Student: The target is a bacterial Fido domain-containing protein: MIQFPTLEEALELHQNLIQHFGGTKGIRDPGLLESALFRPQTGYYKDLAQMAAALMESLLLNHPFVDGNKRTAFFLTDIFLRMNGWKIKIEPQVGYHFIKKNLTGAEVRLPQIDKWIRKHLRRLRSETVS

The starting minibinder is: DDDDDVEEIMKKFLKLLKENGITKITEDNFEKIMELIKNSKEEERDAYTIMFLFAVANGKLSSKSSEDAEKEYIKLLKKVIKKKQ

This is the structural model for those sequences.
Amino acid sequence: MIQFPTLEEALELHQNLIQHFGGTKGIRDPGLLESALFRPQTGYYKDLAQMAAALMESLLLNHPFVDGNKRTAFFLTDIFLRMNGWKIKIEPQVGYHFIKKNLTGAEVRLPQIDKWIRKHLRRLRSETVS
Amino acid sequence: DDDDDVEEIMKKFLKLLKENGITKITEDNFEKIMELIKNSKEEERDAYTIMFLFAVANGKLSSKSSEDAEKEYIKLLKKVIKKKQ
């Protein structure tokens, strides 16, 4: 059973990212955030990586917050993967490179995000091995 | 040139830390680093936040085992998520 981030979890992540790392507080439209969170759950996406790509793309495009949409999109996506036994593993500079290219390139959309996620997707260590 | 931009912002981040007496990122200086990032320009804040949090996740900060580094990253994310009033 795939676990999805809740509205409350997304709001708390955003609030705390702004509080600790700076930026302007506020949500522009809670409905846009709800829409982005629901998109991976629609049954349209074939696997976890596509669901994660849909989540990231929707947060970036819907722009539900006044500020901090890039940070929230990136870390909420990693949290979603971690809730389901996976993670994004990258060197720190690789994450910035990805955001810069994908957020400034008008044609970089879900297929490119999906490909990038699959390239860097790693399994978490199992806690159930004992 | 794209790689040059990324390398330049990484050097800026490392320089910012060094100028503030930070040569290693440890639990003791997390709050100081977060404040330095908070006071940076918006574009830099996104980059520095991502670089910092993945440095924590990779264990490059604290010389801890990779399992302990993962726990620290999750704690930091949970502090960011969990907290709140």
């Amino acid at each position: 059973m795939i676990q999805f981030p809740t509205l409350e979890e997304a709001l708390e992540l955003h609030q705390n990212l702004i509080q600790h790392f700076g930026g302007t507080k506020g949500i522009r439209d809670p409905g846009l955030l709800e829409s982005a969170l629901f998109r991976p759950q629609t049954g349209y996406y074939k696997d976890l990586a596509q669901m994660a790509a849909a989540l990231m793309e929707s947060l970036l495009l819907n722009h539900p917050f006044v500020d901090g949409n890039k940070r929230t999109a990136f870390f909420l996506t990693d949290i979603f993967l971690r809730m389901n036994g996976w993670k994004i593993k990258i060197e720190p500079q690789v994450g910035y490179h990805f955001i810069k290219k994908n957020l400034t390139g008008a044609e970089v959309r879900l297929p490119q995000i999906d490909k990038w996620i699959r390239k860097h997707l790693r399994r978490l260590r199992s806690e159930t091995v004992s | 040139d794209d790689d040059d931009d990324v390398e330049e912002i990484m050097k800026k981040f490392l320089k910012l830390l060094k100028e503030n007496g930070i040569t290693k990122i440890t639990e003791d200086n997390f709050e100081k680093i977060m404040e330095l990032i908070k006071n940076s320009k918006e574009e830099e804040r996104d980059a520095y936040t991502i670089m910092f949090l993945f440095a924590v996740a990779n264990g490059k900060l604290s010389s801890k085992s990779s399992e302990d580094a993962e726990k620290e990253y999750i704690k930091l994310l949970k502090k960011v998520i969990k907290k709140k009033q």

Where do they meet?

Tutor: Binder helix 3 lies across target Phe21, Phe74, Phe75, Pro92 and Tyr96. Helix 1 meets target Gln93 and His97, helix 2 reaches His20, and helix 4 approaches Asp78, Arg82 and Lys87. Structures and outcomes alike are computed, with no assay behind them. Each trial makes swaps in the reference, the best binder so far.

Student: What does p.Met34Lys + p.Ala47Gly + p.Ile50Phe do?

Tutor: Predicted affinity decreases. Lys34 hydrogen-bonds to target His20 and Phe50 reaches target Phe74, but Gly47 nearly loses target Tyr96. Glycine may also loosen helix 3, though this trial cannot separate the swaps.

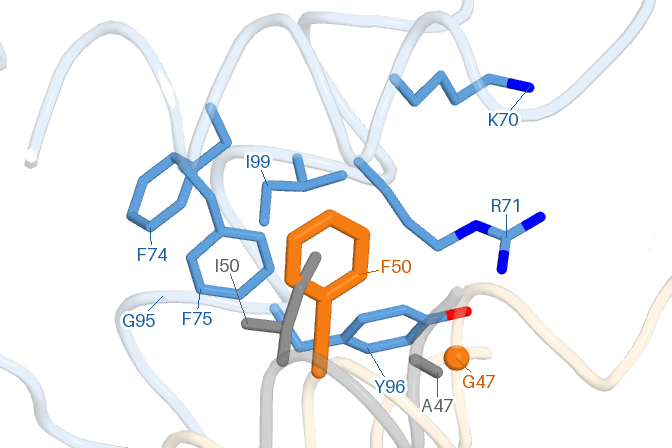
Swaps p.Ile50Phe + p.Ala47Gly near target Phe74, Phe75 and Tyr96, with old side chains gray, new ones orange and target residues blue. Here and below, any dashes link polar atoms that lie close in one sampled model; some don't hold up in repeat predictions, and the text doesn't count them.

Student: And p.Leu53Val + p.Ile74Phe?

Tutor: The pair is expected to hurt. The shorter Val53 keeps target Phe75 but misses Phe21, while binder Phe74 only grazes target Arg82, where isoleucine packs. Either loss could matter.

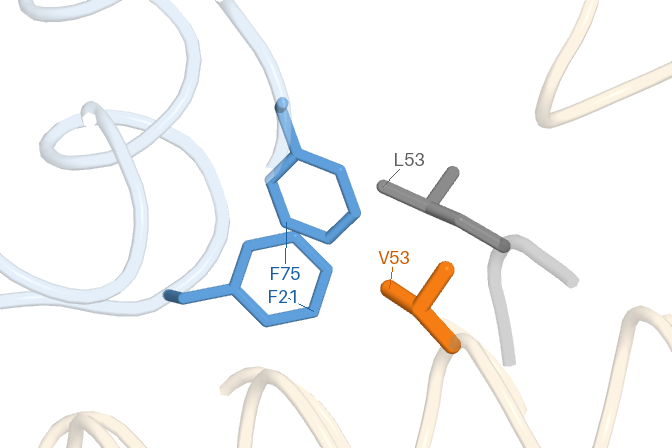
Swap p.Leu53Val beside target Phe21 and Phe75.

Student: What about p.Met51Arg?

Tutor: The calculation disfavors it. Arg51 gains a hydrogen bond involving the backbone with target Tyr96, but loses methionine's packing on target Pro92. That nonpolar ring probably suits an uncharged neighbor.

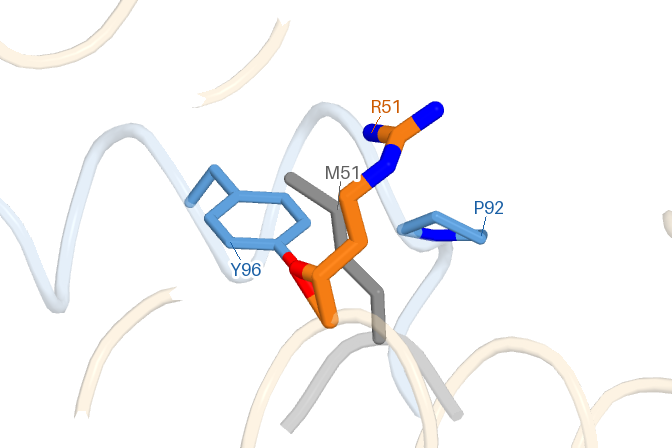
Swap p.Met51Arg beside target Pro92 and Tyr96.

Student: And p.Ile50Phe alone?

Tutor: It is predicted to be harmless, without a gain, so the reference stays. The ring adds target Lys70, Arg71, Phe74 and Tyr96 to its neighbors, but binder Met51 leaves target Pro92 and binder Val80 loses its hydrogen bond to target Asn16. These effects may cancel.

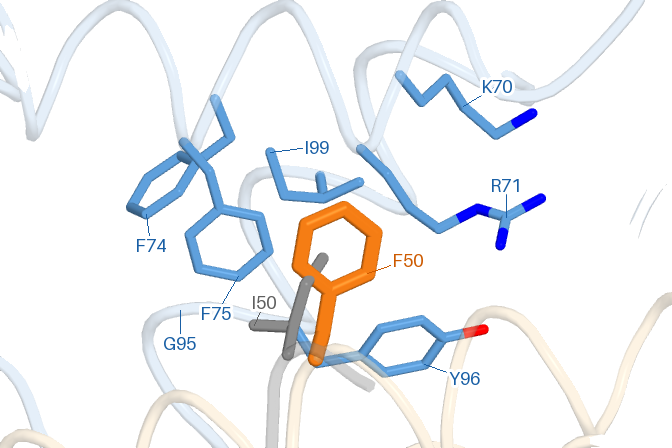
Swap p.Ile50Phe among target Lys70, Arg71, Phe74, Phe75 and Tyr96.

Student: How does p.Thr49Ser + p.Leu77Tyr fare?

Tutor: The modelled interface deteriorates. Ser49 lacks threonine's methyl group and loses target Arg71. Tyr77 adds target Phe75, but binder Ile50 loses it, so the ring may just displace existing packing.

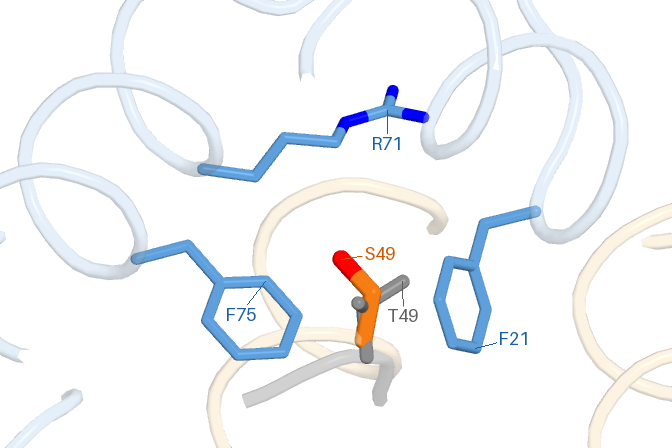
Swap p.Thr49Ser near target Phe21, Arg71 and Phe75.

Student: What about p.Glu43Arg + p.Phe54Tyr?

Tutor: Predicted affinity hardly moves, and neither is kept. Tyr54 retains target Phe74, Phe75 and Ile90 but loses Pro92. Arg43 brings positive charge near target Lys100, apparently tolerated in this combination.

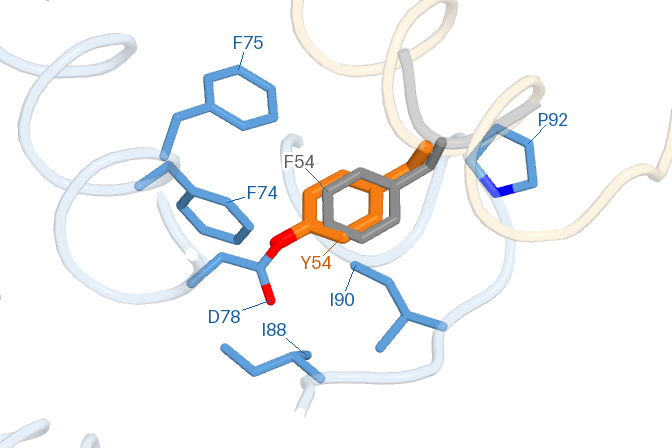
Swap p.Phe54Tyr near target Phe74, Phe75, Ile90 and Pro92.

Student: And p.Arg45Asp + p.Leu53Lys?

Tutor: They are predicted to be very harmful. No reliable binding arrangement emerges, so new contacts are unknown. Leu53 sits against target Phe21 and Phe75, where burying a charge could be costly, but Asp45 may contribute too.

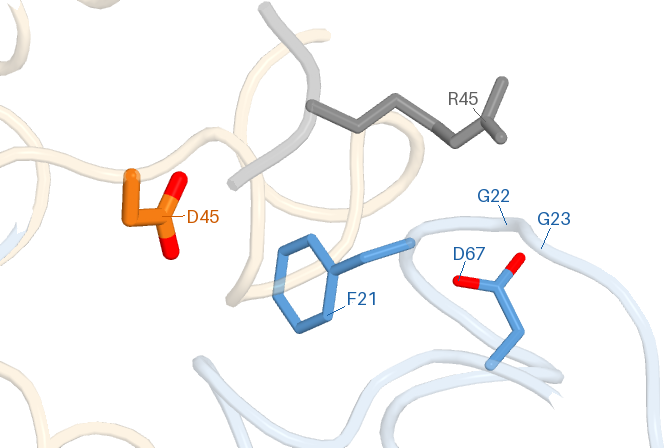
Swap p.Arg45Asp, overlaid on the reference pose, near target Phe21, Gly22, Gly23 and Asp67.

Student: What does p.Ile50Phe + p.Phe54Met do?

Tutor: Predicted affinity increases, making this the reference. Phe50 spreads over target Arg71, Phe74, Phe75, Tyr96 and Ile99, while Met54 preserves the old ring's contacts, including target Pro92. Binder Leu77 also gains target Leu13 and Phe75. Since Phe50 alone is neutral, flexible methionine may accommodate it better than a second ring does.

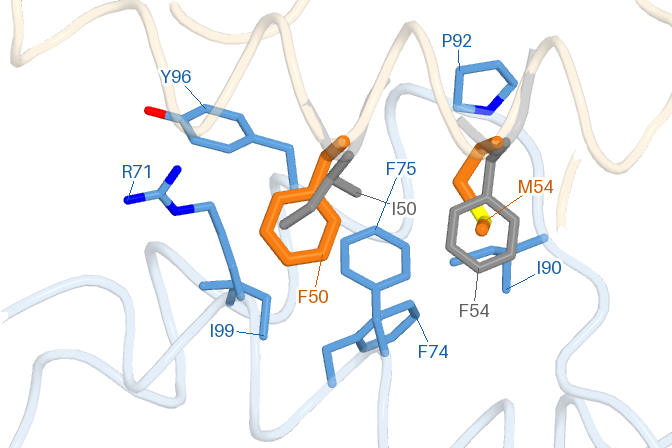
Swaps p.Ile50Phe + p.Phe54Met against target Phe74, Phe75, Ile90, Pro92 and Ile99.

Student: And p.Asp46Glu + p.Leu76Tyr + p.Lys78Glu?

Tutor: The calculation is indifferent, so the reference stands. The longer Glu46 moves its salt bridge from target Arg71 to Lys70. Tyr76 hydrogen-bonds to target His20, while Glu78 loses target Ile79. Gains and losses seem to balance.

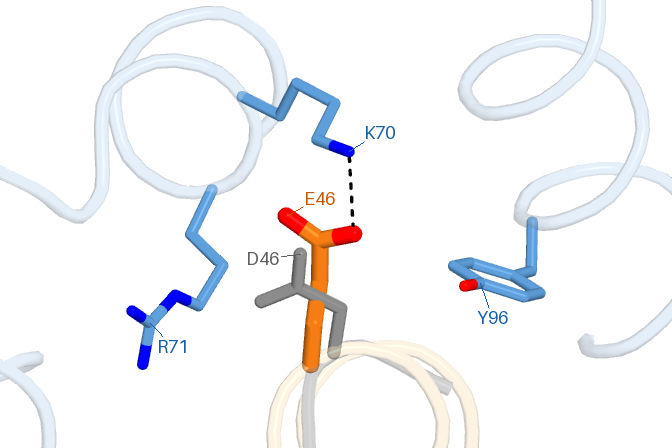
Swap p.Asp46Glu near target Lys70, Arg71 and Tyr96.

Student: What about p.Glu67Gln + p.Tyr73His?

Tutor: The modelled interface deteriorates sharply. Neutral Gln67 gives up the salt bridge to target Arg125. His73 hydrogen-bonds to target Arg82, but loses tyrosine's packing on Phe75 and hydrogen bond to Asp78, both on the target. Either swap could be responsible.

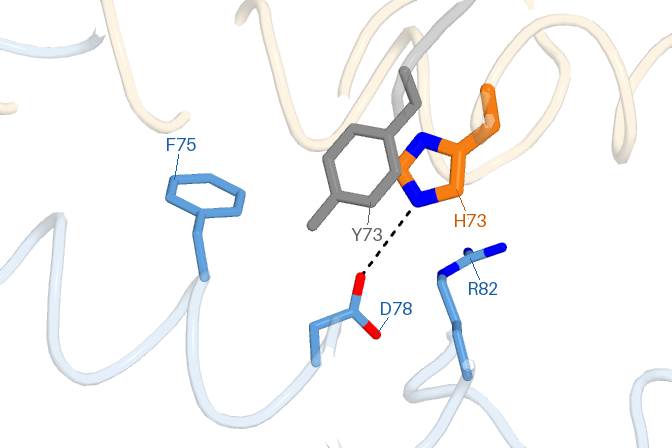
Swap p.Tyr73His beside target Phe75, Asp78 and Arg82.

Student: And p.Ile74Gln?

Tutor: It is expected to hurt. Both side chains merely brush target Arg82, so the contacts offer no explanation.

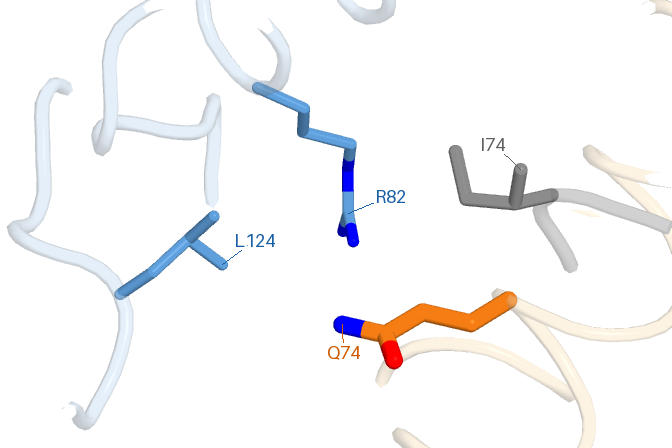
Swap p.Ile74Gln near target Arg82 and Leu124.

Student: How about p.Arg45Met + p.Phe50Tyr + p.Lys82His?

Tutor: Predicted affinity decreases greatly. Met45 packs on target Gly22, and His82 grazes target Asn16. Tyr50 keeps the ring's contacts and hydrogen-bonds to the backbone of target Lys70, while binder Tyr73 loses packing on target Phe75 and Asp78. The hydroxyl might disturb the fit, but no swap is isolated.

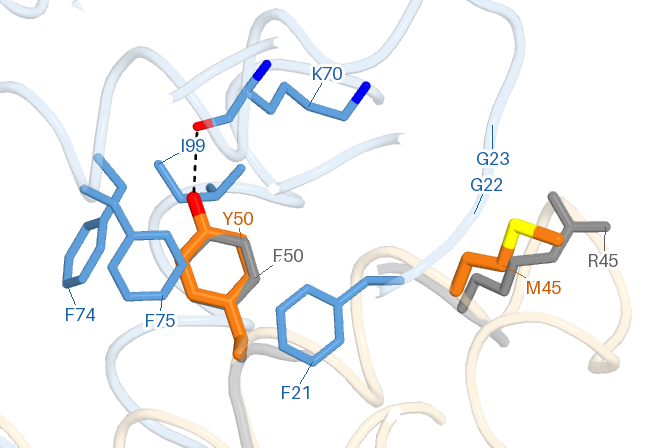
Swaps p.Phe50Tyr + p.Arg45Met near target Gly22, Lys70, Phe74, Phe75 and Ile99.

Student: And p.Val6Ala + p.Leu53Ser + p.Val80Ser?

Tutor: This set is disfavored by the calculation. Ala6 loses target His97, Ser53 loses target Phe21, and Ser80 loses target Glu12. Smaller side chains plausibly leave too little packing.

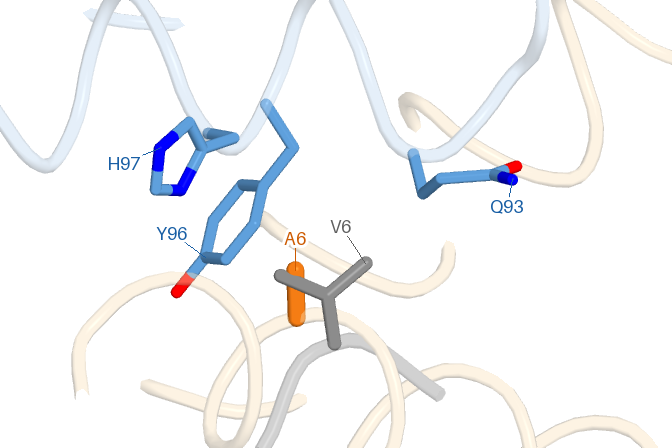
Swap p.Val6Ala near target Gln93, Tyr96 and His97.

Student: What about p.Glu43Tyr + p.Phe52Asp + p.Leu53Ile?

Tutor: They are expected to hurt badly, and the binder finds no dependable placement. Phe52 and Leu53 both cover target Phe21 in the reference. Aspartate is a poor partner for that ring, making it a suspect, though not a proven one.

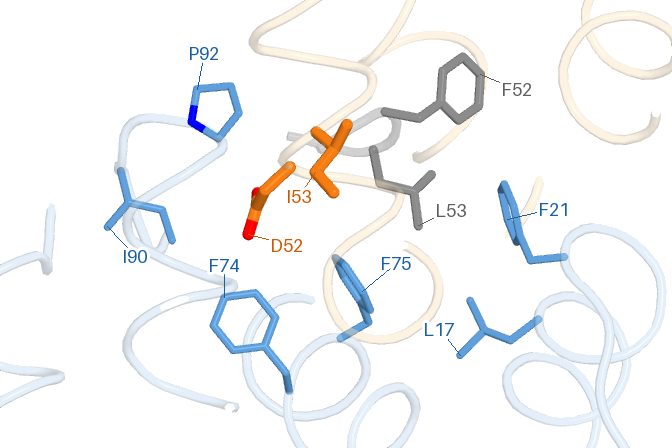
Swaps p.Leu53Ile + p.Phe52Asp, overlaid on the reference pose, near target Leu17, Phe21 and Phe75.

Student: And p.Met34Lys alone?

Tutor: It is predicted to be helpful and joins the reference. Lysine packs on target His20 and Phe21 as methionine does, so those contacts don't explain the gain. Its long chain may preserve packing while offering a polar tip. With Phe50 neutral alone, suspicion in the first trial falls on Gly47, although the background differs here.

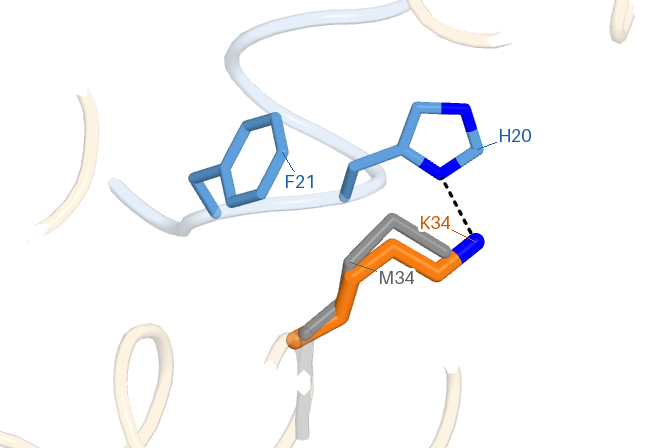
Swap p.Met34Lys beside target His20 and Phe21.

Student: What does p.Met10Lys + p.Leu61Ile + p.Ser66Lys do?

Tutor: The modelled interface improves, and all three carry forward. Lys10 keeps target Gln93, Ile61 makes no lasting contact, and Lys66 sits near the like charge of target Lys87. The benefit may be indirect: binder Glu43 gains a salt bridge to target Lys100, and binder Arg45 to target Asp67. No single swap can be credited.

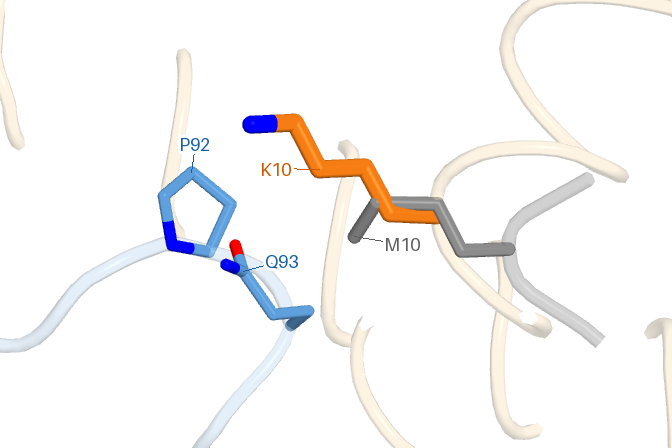
Swap p.Met10Lys near target Pro92 and Gln93.

Student: And p.Glu70Ala?

Tutor: The calculation strongly disfavors it. Binder Glu70 forms salt bridges with target Lys87 and Arg125, whereas alanine only packs on target Met83. This positive patch appears to need an acidic partner.

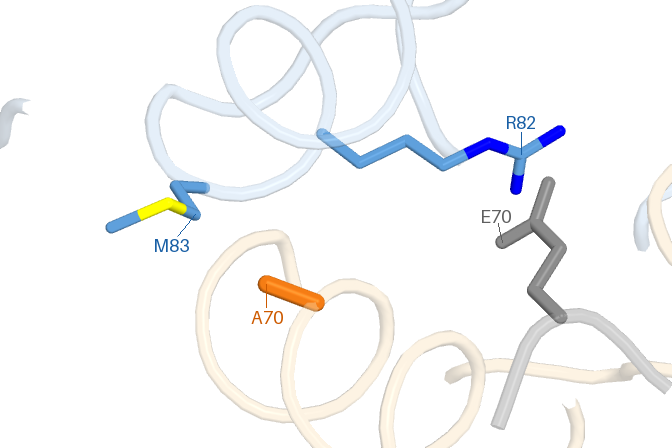
Swap p.Glu70Ala near target Arg82 and Met83, with the old binder overlaid on the new pose.

Student: What about p.Val80Tyr?

Tutor: Predicted affinity decreases steeply. Neither side chain holds a target contact, so the cause is unclear. The ring may shift the binder, since its Lys34 loses a hydrogen bond to target His20, its Arg45 the bridge to Asp67, and its Met54 the packing on Phe75.

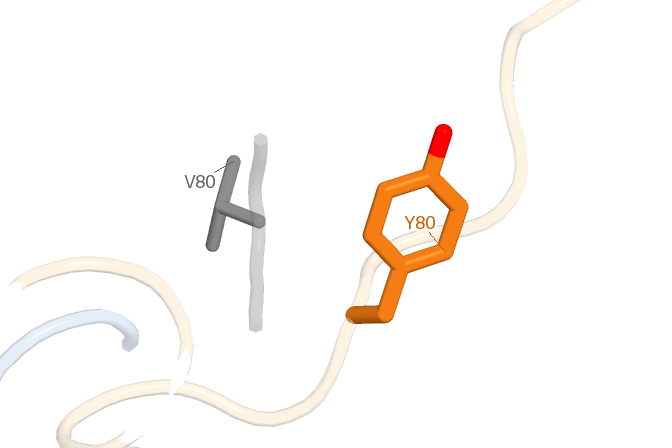
Swap p.Val80Tyr, with the old binder overlaid on the new pose and no target residue close enough to draw.

Student: And p.Lys34Thr?

Tutor: It is predicted to be harmful. Threonine keeps target Phe21 but loses the packing and hydrogen bond that Lys34 now makes with target His20. Methionine and lysine both reach that ring, so length probably matters.

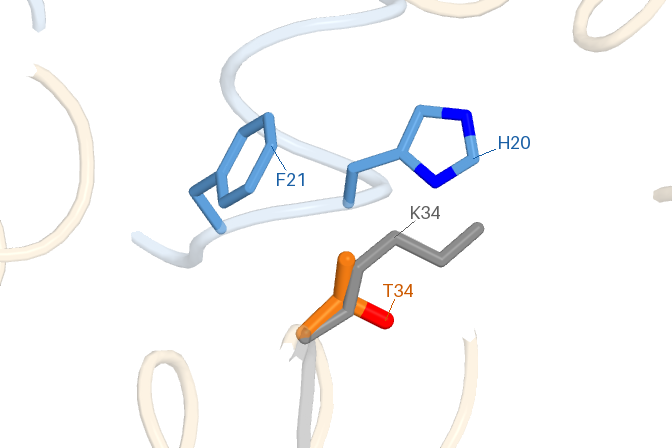
Swap p.Lys34Thr beside target His20 and Phe21.

Student: Which design comes out best?

Tutor: The one carrying p.Met10Lys + p.Met34Lys + p.Ile50Phe + p.Phe54Met + p.Leu61Ile + p.Ser66Lys. Its interface is confidently modelled, and its predicted affinity is far above the start's.

Its sequence is: DDDDDVEEIKKKFLKLLKENGITKITEDNFEKIKELIKNSKEEERDAYTFMFLMAVANGKISSKSKEDAEKEYIKLLKKVIKKKQ

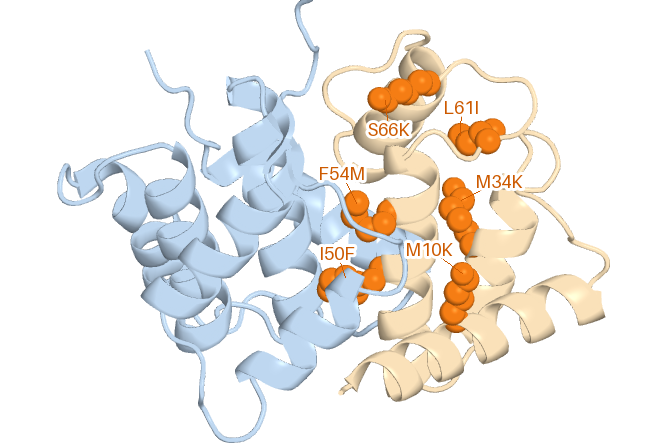
The whole final complex, with the target pale blue, the binder pale orange and side chains that differ from the start as orange spheres.

Student: So what does this target want from a binder?

Tutor: The predictions favor a nonpolar center on helix 3: Phe50 paired with flexible Met54 over target Phe74 and Phe75, Met51 on target Pro92, and Phe52 and Leu53 on target Phe21. Around it, they favor a long Lys34 reaching target His20 and an acidic Glu70 facing target Lys87 and Arg125. Binder Tyr73, bonded to target Asp78, and Asp46, paired with target Arg71, also look useful, though neither is tested alone.

They disfavor arginine at binder position 51, a short side chain at 34 and loss of the acid at 70. Combined swaps also argue against shrinking Leu53 or putting charges at 52 and 53. Even positions with little target contact need care, since glutamine at 74 and tyrosine at 80 both lower predicted affinity.